# Designing a nanobody against a bacterial GrpB family protein

Target, a bacterial GrpB family protein: MPRIIALTDYDPAWPGKYEQEARQIASIFGDQMISIHHIGSTAIPDIRAKPIIDIMVVVRELEKVEQFNPPMISLGYTPRGEMGIPGRRYFRKDTQEVRSHHVHVYQLGHKAIQTQLNFRDYLRAHPAKALAYSQLKSELARKFRTDPERYTESKTDFILEINRLAAIWRDQDS

Starting nanobody, numbered sequentially along its chain: QVQLVESGGGLVQPGRSLRLSCAASGYTLSDDITAWYRQAPGKQRELVASINLLGYTYYADSVKGRFTISRDNGKNTVYLQMNSLKPEDTAVYYCNVQFIDYWGQGTQVTVSS

A model of the two together, with the target as the first chain:
Amino acid sequence: MPRIIALTDYDPAWPGKYEQEARQIASIFGDQMISIHHIGSTAIPDIRAKPIIDIMVVVRELEKVEQFNPPMISLGYTPRGEMGIPGRRYFRKDTQEVRSHHVHVYQLGHKAIQTQLNFRDYLRAHPAKALAYSQLKSELARKFRTDPERYTESKTDFILEINRLAAIWRDQDS
Amino acid sequence: QVQLVESGGGLVQPGRSLRLSCAASGYTLSDDITAWYRQAPGKQRELVASINLLGYTYYADSVKGRFTISRDNGKNTVYLQMNSLKPEDTAVYYCNVQFIDYWGQGTQVTVSS
Repeated sequence: MPRIIALTDYDPAWPGKYEQEARQIASIFGDQMISIHHIGSTAIPDIRAKPIIDIMVVVRELEKVEQFNPPMISLGYTPRGEMGIPGRRYFRKDTQEVRSHHVHVYQLGHKAIQTQLNFRDYLRAHPAKALAYSQLKSELARKFRTDPERYTESKTDFILEINRLAAIWRDQDS
Repeated sequence: QVQLVESGGGLVQPGRSLRLSCAASGYTLSDDITAWYRQAPGKQRELVASINLLGYTYYADSVKGRFTISRDNGKNTVYLQMNSLKPEDTAVYYCNVQFIDYWGQGTQVTVSS
């Protein structure tokens, strides 16, 4: 079956789903886990998103993350290595054959950590920008319903601009 | 309703000590990761120390050996003991719990002669 871009309205249950999963992941990663965060569109209230919970884990030593593959598999995840982002370990979880969670593991100091947290925090603080992003995604999901590559590609300029604004905003919030 | 209340900040001379407290109500700190962050004027907020639900701790290199994070489950409170304070430690210190991404109001620490 071709992969379809299906957005839903914000679900107030998403923070609870993150919390529940984060507790289990924290128990697995033990002393390697420095921090854990809800990221991505489901971490931003009142915007439309694919109902996939994106979780970021910050660890001390990336090379030790594969040691956690067996318990992550037992939790229902498939390890995917870097999946195109150097310095990441990526895990995906399907619930009832539907993608439900993504886990992104980075070593402390990786640039993606601050970039993704800034993106989330900026949109949380700027409802007009969050609404604009939500409307863009809805428009692109209609246009590229069965073309996930074009959908993702077409969002890139907006995401990069938000990343730029978020970094400036974060520096001024001192 | 969840509340995180930081206390224990103040103005101190270099070399002295302070103990920060993060007292929680409506939420059990031993069920989450509690982190202390700090933000100095003109700098980005940085992670200083954390303690997870299993008791494992993390410390930023700039504070290792001087700061100690601990948790008192009976008082539902996380502490940051800050010894040998330096002017570079001057910042607003924030308490955060990560599974629900909730932040306290912050407490000012100023280290100056």

All structures and binding outcomes here were computed, and none was measured experimentally.

## CDR3 and the neighbouring loops

The first candidate, F99R, was predicted to be strongly destabilizing for binding. In CDR3, Phe99 had rested against the target's helical Ala22, Arg23 and Ala26 and its strand residue Ile36. With arginine, no reliable complex emerged. A positive charge probably suited neither this largely nonpolar patch nor the nearby Arg23.

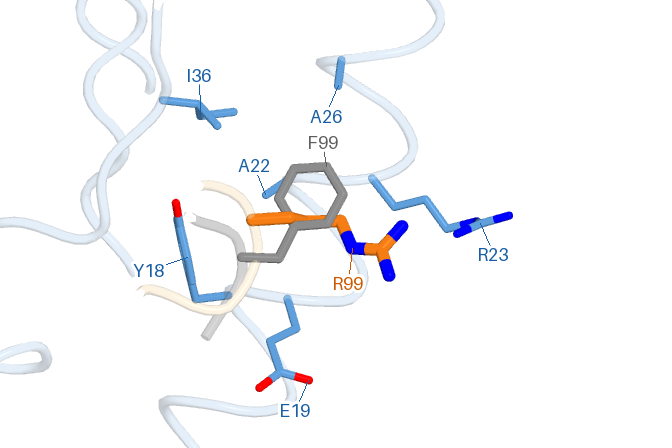
F99R near target Ala22, Arg23, Ala26 and Ile36, with the old side chain gray, the new one orange and target residues blue. Here and below, any dashes link polar atoms that lie close in one sampled model; a bond that most other predictions lack is treated as absent in the text.

When Y27T/Y56K was introduced into the starting design, predicted binding was weakened. In CDR1, Thr27 lost the tyrosine's hydrogen bond to target Arg23, perhaps for lack of reach. In CDR2, Lys56 still touched target Asp31 but gave up Gly30. Either edit could have been responsible.

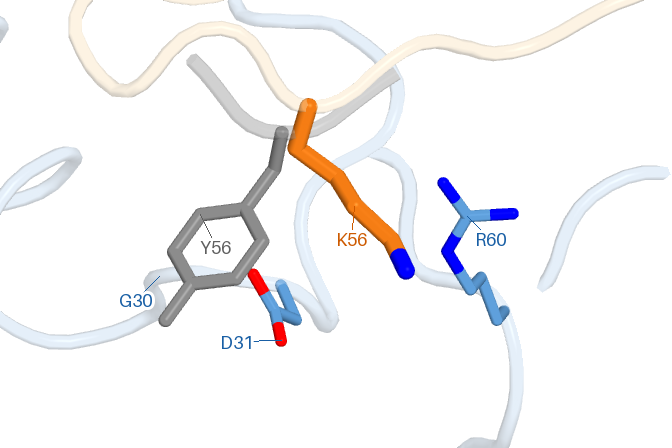
Y56K beside target Gly30, Asp31 and Arg60.

With Y56K/T57E/F99Y, the modelled complex was far weaker and its geometry uncertain. The edits put opposite charges into CDR2, where the Thr57 backbone had hydrogen-bonded to target Arg60, and added a hydroxyl to the ring at 99. Burying that hydroxyl may have been costly, but it was not tested alone.

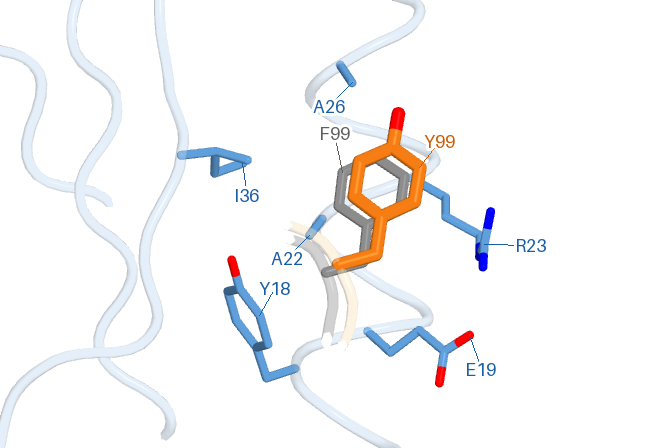
F99Y near target Ala22, Arg23, Ala26 and Ile36.

Candidate Y58M/D101S was computed to be severely destabilizing and had no dependable placement. Tyr58 in CDR2 had lain against target Ile34, Arg60 and Leu108, while Asp101 in CDR3 had formed salt bridges with target Arg120 and Arg124. A flat packing surface and a complementary charge were thus removed together.

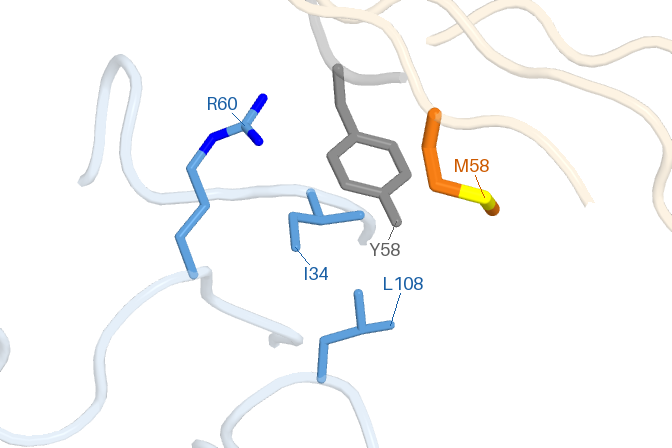
Y58M beside target Ile34, Arg60 and Leu108.

## CDR2 and the target strand

When Y56S was introduced into the starting design, predicted binding improved. Tyrosine had packed against the target's loop residues Gly30 and Asp31, whereas serine hydrogen-bonded to that aspartate. A small hydroxyl-bearing side chain apparently suited the acidic loop better than a bulky ring. This candidate became the best design so far.

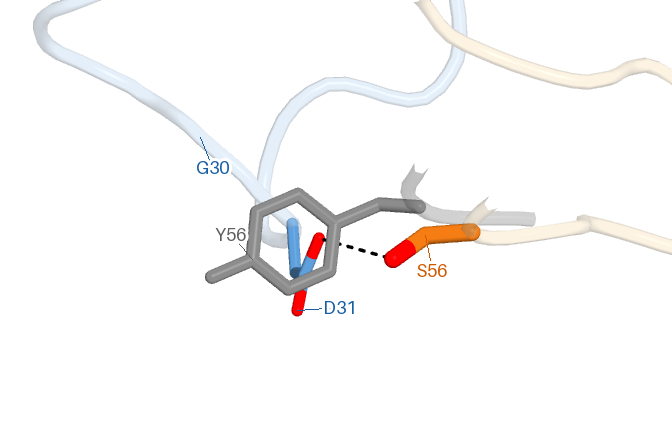
Y56S beside target Gly30 and Asp31.

Adding L53P/Y58F made the modelled complex tighter, and both edits were carried forward. Phe58 kept the contacts with target Ile34 and Leu108 and regained one with Arg60, which Tyr58 had lacked in the preceding design. Position 53 in CDR2 made no consistent contact as either residue, although proline might have stiffened the loop. The gain could not be assigned to one edit.

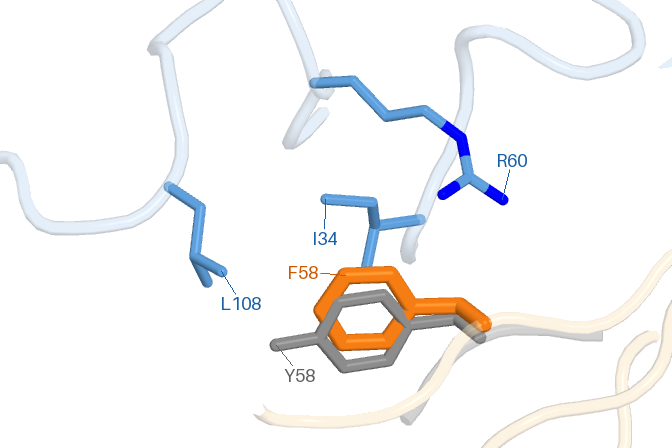
Y58F beside target Ile34, Arg60 and Leu108.

Candidate S50R/F58Y/Q98V was predicted to be highly destabilizing, leaving the binding arrangement unresolved. Ser50 in CDR2 and Gln98 in CDR3 had hydrogen-bonded to the backbone of target Ile34 and Ile36, respectively. Valine has no polar side chain for such a bond, and arginine may have been too long for serine's place. The restored hydroxyl at 58 was a further variable.

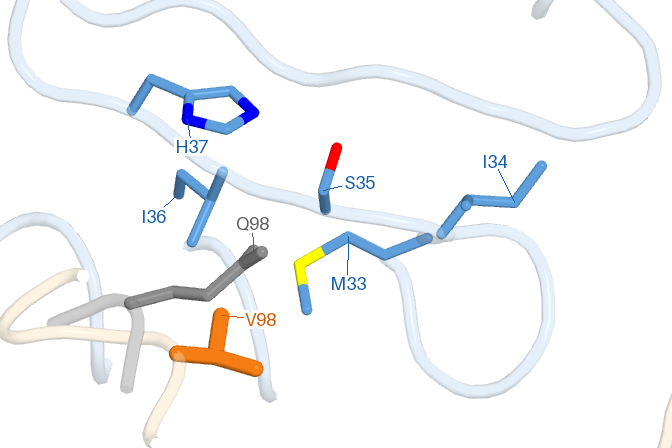
Q98V beside target Ile34, Ser35, Ile36 and His37.

When T57E/I100Y was introduced into the best design so far, predicted binding was greatly weakened, and no convincing pose remained. Ile100 in CDR3 had packed against target Glu19, where a larger ring may have fitted poorly. Glutamate at 57 might have seemed a partner for target Arg60, but the existing bond came from the binder's backbone and needed no charge.

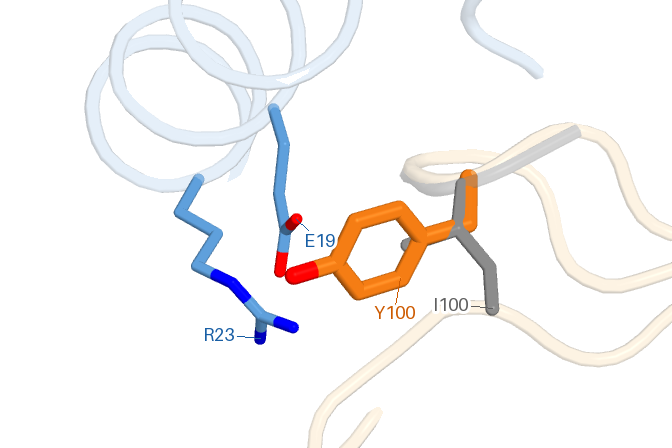
I100Y, overlaid on the earlier pose, near target Glu19 and Arg23.

## CDR1 and the adjoining CDR2 contacts

With D31S/I33T, the computed complex was much weaker and could not be placed reliably. In CDR1, the binder's Asp31 had hydrogen-bonded through its backbone to target Arg23, and Ile33 had touched target Met33. The edits removed a negative charge near an arginine and put a polar group against a methionine, both plausible costs.

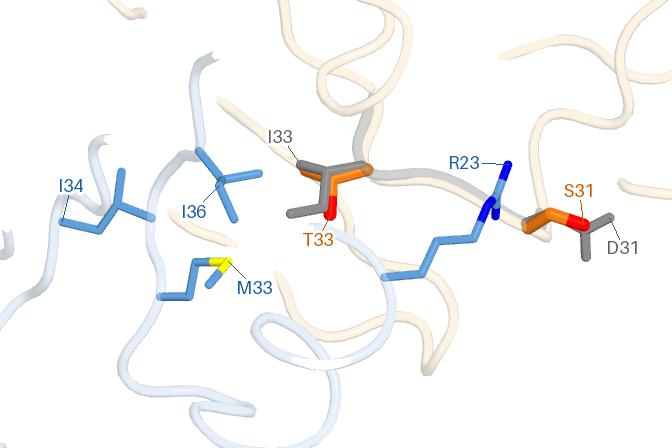
D31S/I33T, overlaid on the earlier pose, near target Arg23, Met33 and Ile34.

Candidate I33N/S56Y/F58Y was predicted to be strongly destabilizing, with no trustworthy pose. It restored both CDR2 tyrosines, replacing the serine that had bonded to target Asp31. It also set an amide where isoleucine had met target Met33, again suggesting, without proving, that polarity was unwelcome there.

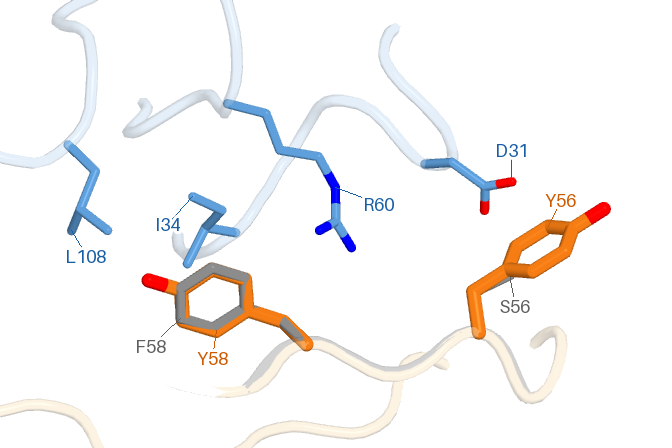
S56Y/F58Y, overlaid on the earlier pose, near target Asp31, Ile34, Arg60 and Leu108.

When S50Q was introduced into the best design so far, modelled binding was weakened. Glutamine only grazed target Met33 and Ile34, losing serine's hydrogen bond to the Ile34 backbone. The binder's Ile33 also lost its packing on target Met33, and Phe58 lost target Leu108. The longer side chain seemed to have pushed neighbouring contacts apart.

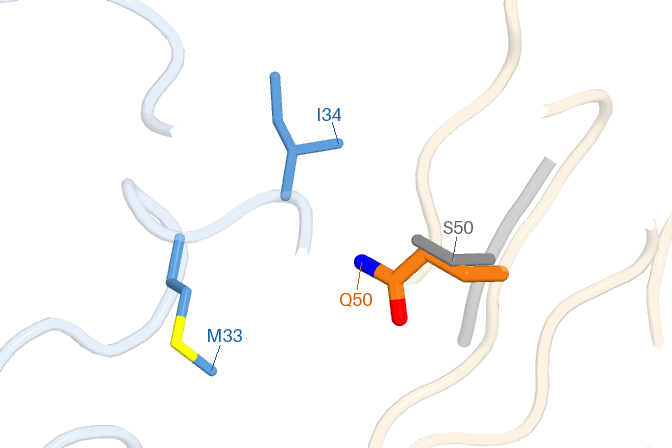
S50Q beside target Met33 and Ile34.

With Y27M/S56I/F58K, the predicted complex was far weaker and its orientation doubtful. Methionine and isoleucine lacked the hydroxyls that had bonded to target Arg23 and Asp31, respectively. Lysine replaced a ring with a positive charge near target Arg60 and the nonpolar Ile34 and Leu108. Any of these could have contributed.

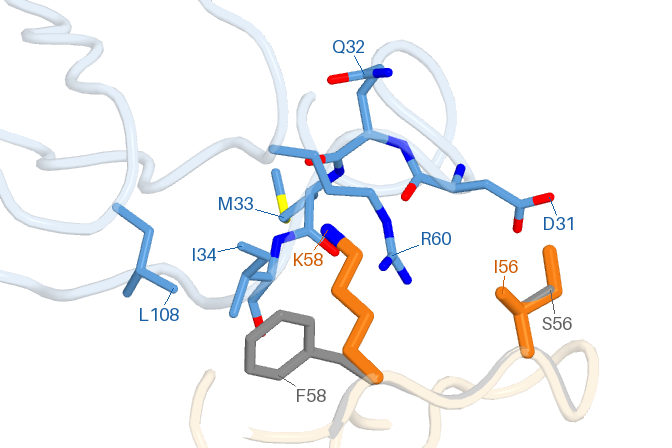
S56I/F58K, overlaid on the earlier pose, near target Asp31, Ile34, Arg60 and Leu108.

Candidate I33M/F99Y was computed to be severely destabilizing and gave no credible complex. Methionine kept position 33 nonpolar but was longer and more flexible than the isoleucine that had touched target Met33. Tyrosine again brought a hydroxyl to the patch around target Ala22 and Ala26, though the two effects could not be separated.

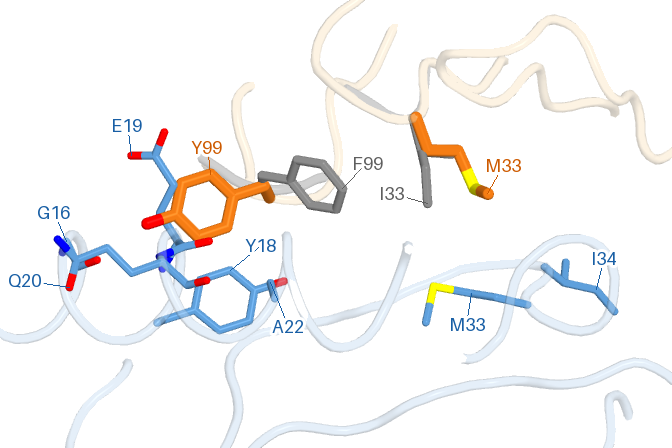
I33M/F99Y, overlaid on the earlier pose, near target Glu19, Ala22, Met33 and Ile34.

When I33L/L54N/S56G was introduced into the best design so far, predicted binding improved, and all three edits were kept. Leu33 only brushed target Met33, Ile34 and Ser35, and position 54 in CDR2 still had no lasting contact. Gly56 gave up the hydrogen bond to target Asp31 and scarcely touched it. These contacts did not explain the gain, although the loops may have settled more comfortably.

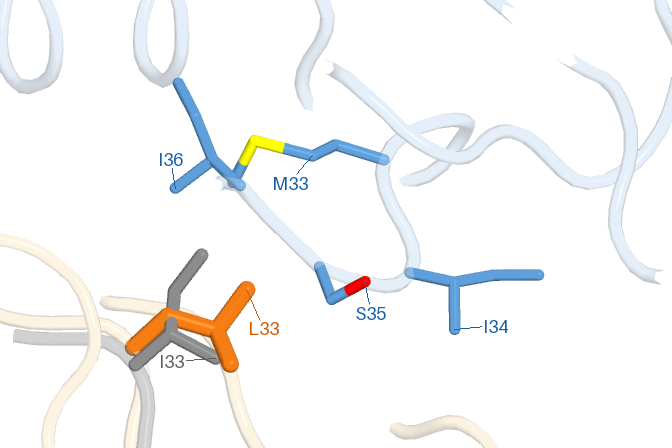
I33L beside target Met33, Ile34, Ser35 and Ile36.

## The nonpolar contacts

With D31E/T57S/F58V, the modelled complex was much weaker. The binder's Glu31 and Ser57 retained the backbone hydrogen bonds to target Arg23 and Arg60, but Val58 no longer reached target Leu108. In the framework, Gln44 lost its bond to target Asp171, while Gln39 gained one to the backbone of target Arg170. Reduced packing at 58 was a plausible cause, though not an isolated one.

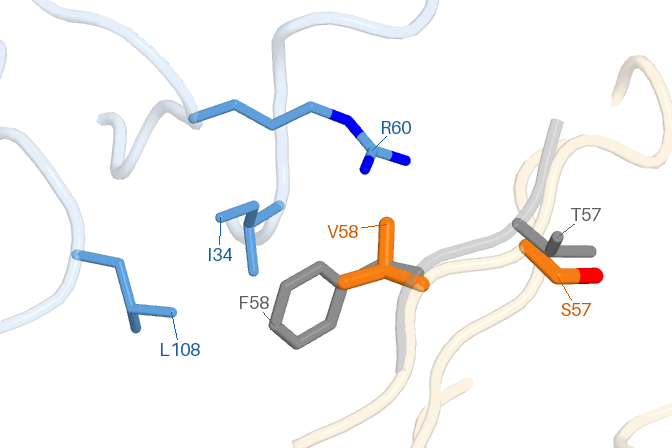
T57S/F58V beside target Ile34, Arg60 and Leu108.

Candidate F58W/F99W was predicted to be highly destabilizing, and its pose was unreliable. Both edits preserved aromatic character but enlarged the rings, one facing target Ile34 and Leu108, the other target Ala22 and Ala26. At least one site probably could not accommodate tryptophan.

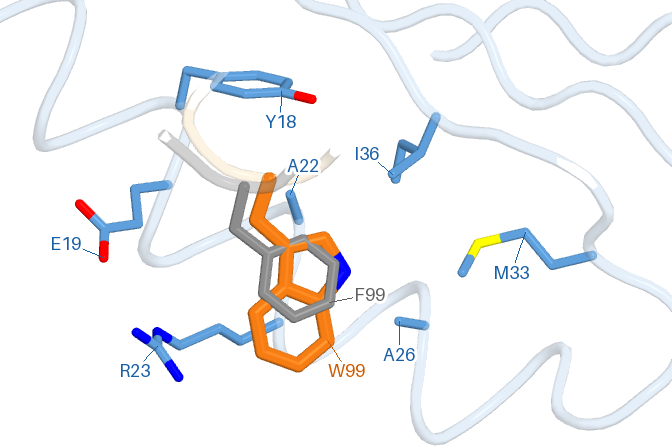
F99W near target Ala22, Arg23, Ala26 and Ile36.

When Y27I/F58R was introduced into the best design so far, computed binding was greatly weakened, with no settled pose. Isoleucine could not supply the tyrosine's hydrogen bond to target Arg23. Arginine at 58, like lysine before it, may have been repelled by target Arg60.

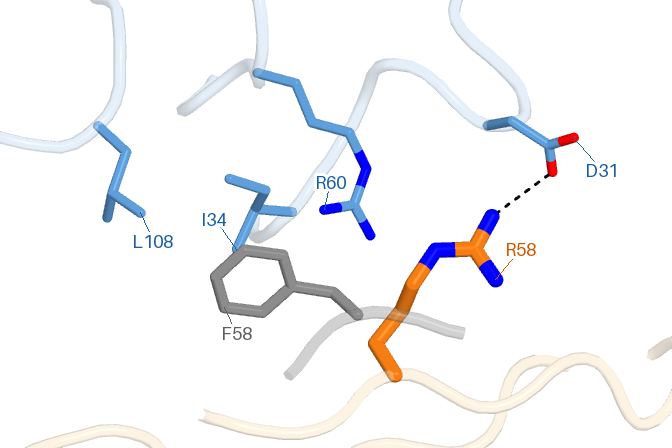
F58R beside target Ile34, Arg60 and Leu108.

With the reversion L33I, the predicted complex was weaker, so leucine stayed. Isoleucine restored packing on target Met33 in place of leucine's light contacts with Met33, Ile34 and Ser35. This single edit showed that leucine was preferred in this background, perhaps for its different branching, and that a firmer local contact need not mean a better design.

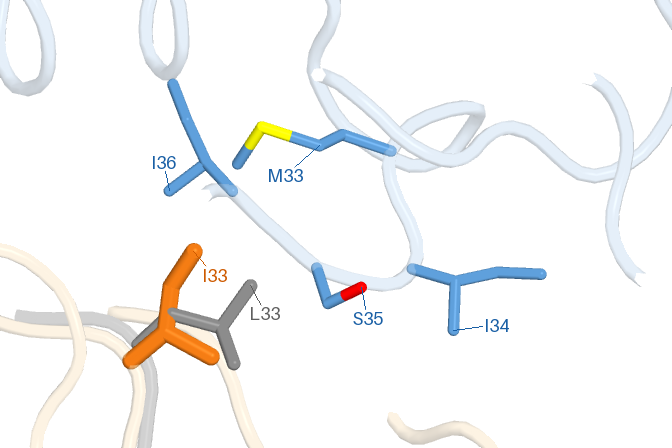
L33I beside target Met33, Ile34, Ser35 and Ile36.

## The interface as a whole

The best design overall carried I33L/L53P/L54N/Y56G/Y58F. It had a confidently modelled interface and was predicted to bind far better than the starting nanobody.

Final sequence: QVQLVESGGGLVQPGRSLRLSCAASGYTLSDDLTAWYRQAPGKQRELVASINPNGGTFYADSVKGRFTISRDNGKNTVYLQMNSLKPEDTAVYYCNVQFIDYWGQGTQVTVSS

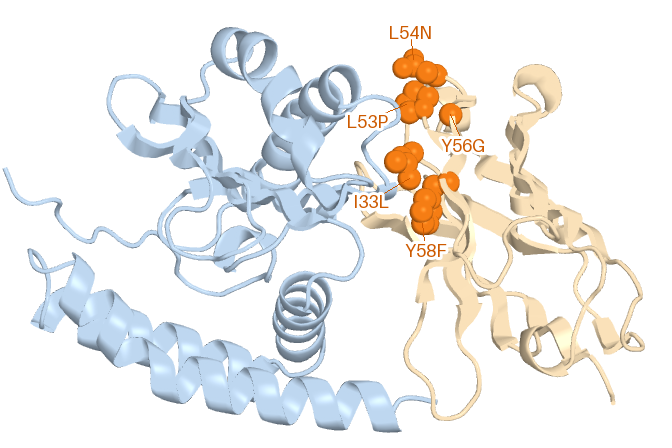
The final complex, with the target pale blue, the binder pale orange and side chains that differ from the start as orange spheres.

The predictions favored phenylalanine at two binder positions: 99, against target Ala22, Arg23, Ala26 and Ile36, and 58, against target Ile34, Arg60 and Leu108. Candidates with positive charges or larger rings at these positions fared poorly, although only F99R was tested alone. Leucine was preferred to isoleucine at 33, and small residues, serine or glycine, were favored at 56.

Around this packing, the favored design kept a set of polar contacts. Ser50 and Gln98 bonded to the target's strand backbone, Tyr27 to target Arg23, Asn52 to target Asp31, and Gln44 to target Asp171, while Asp101 paired with target Arg124. The backbone at binder positions 31 and 57 engaged target Arg23 and Arg60. Much of the support for these contacts came from combined edits or simply from their persistence. On that evidence, the predictions favored keeping them, and avoiding a long side chain at 50, polar groups at 33 and added charge at 58 or 99.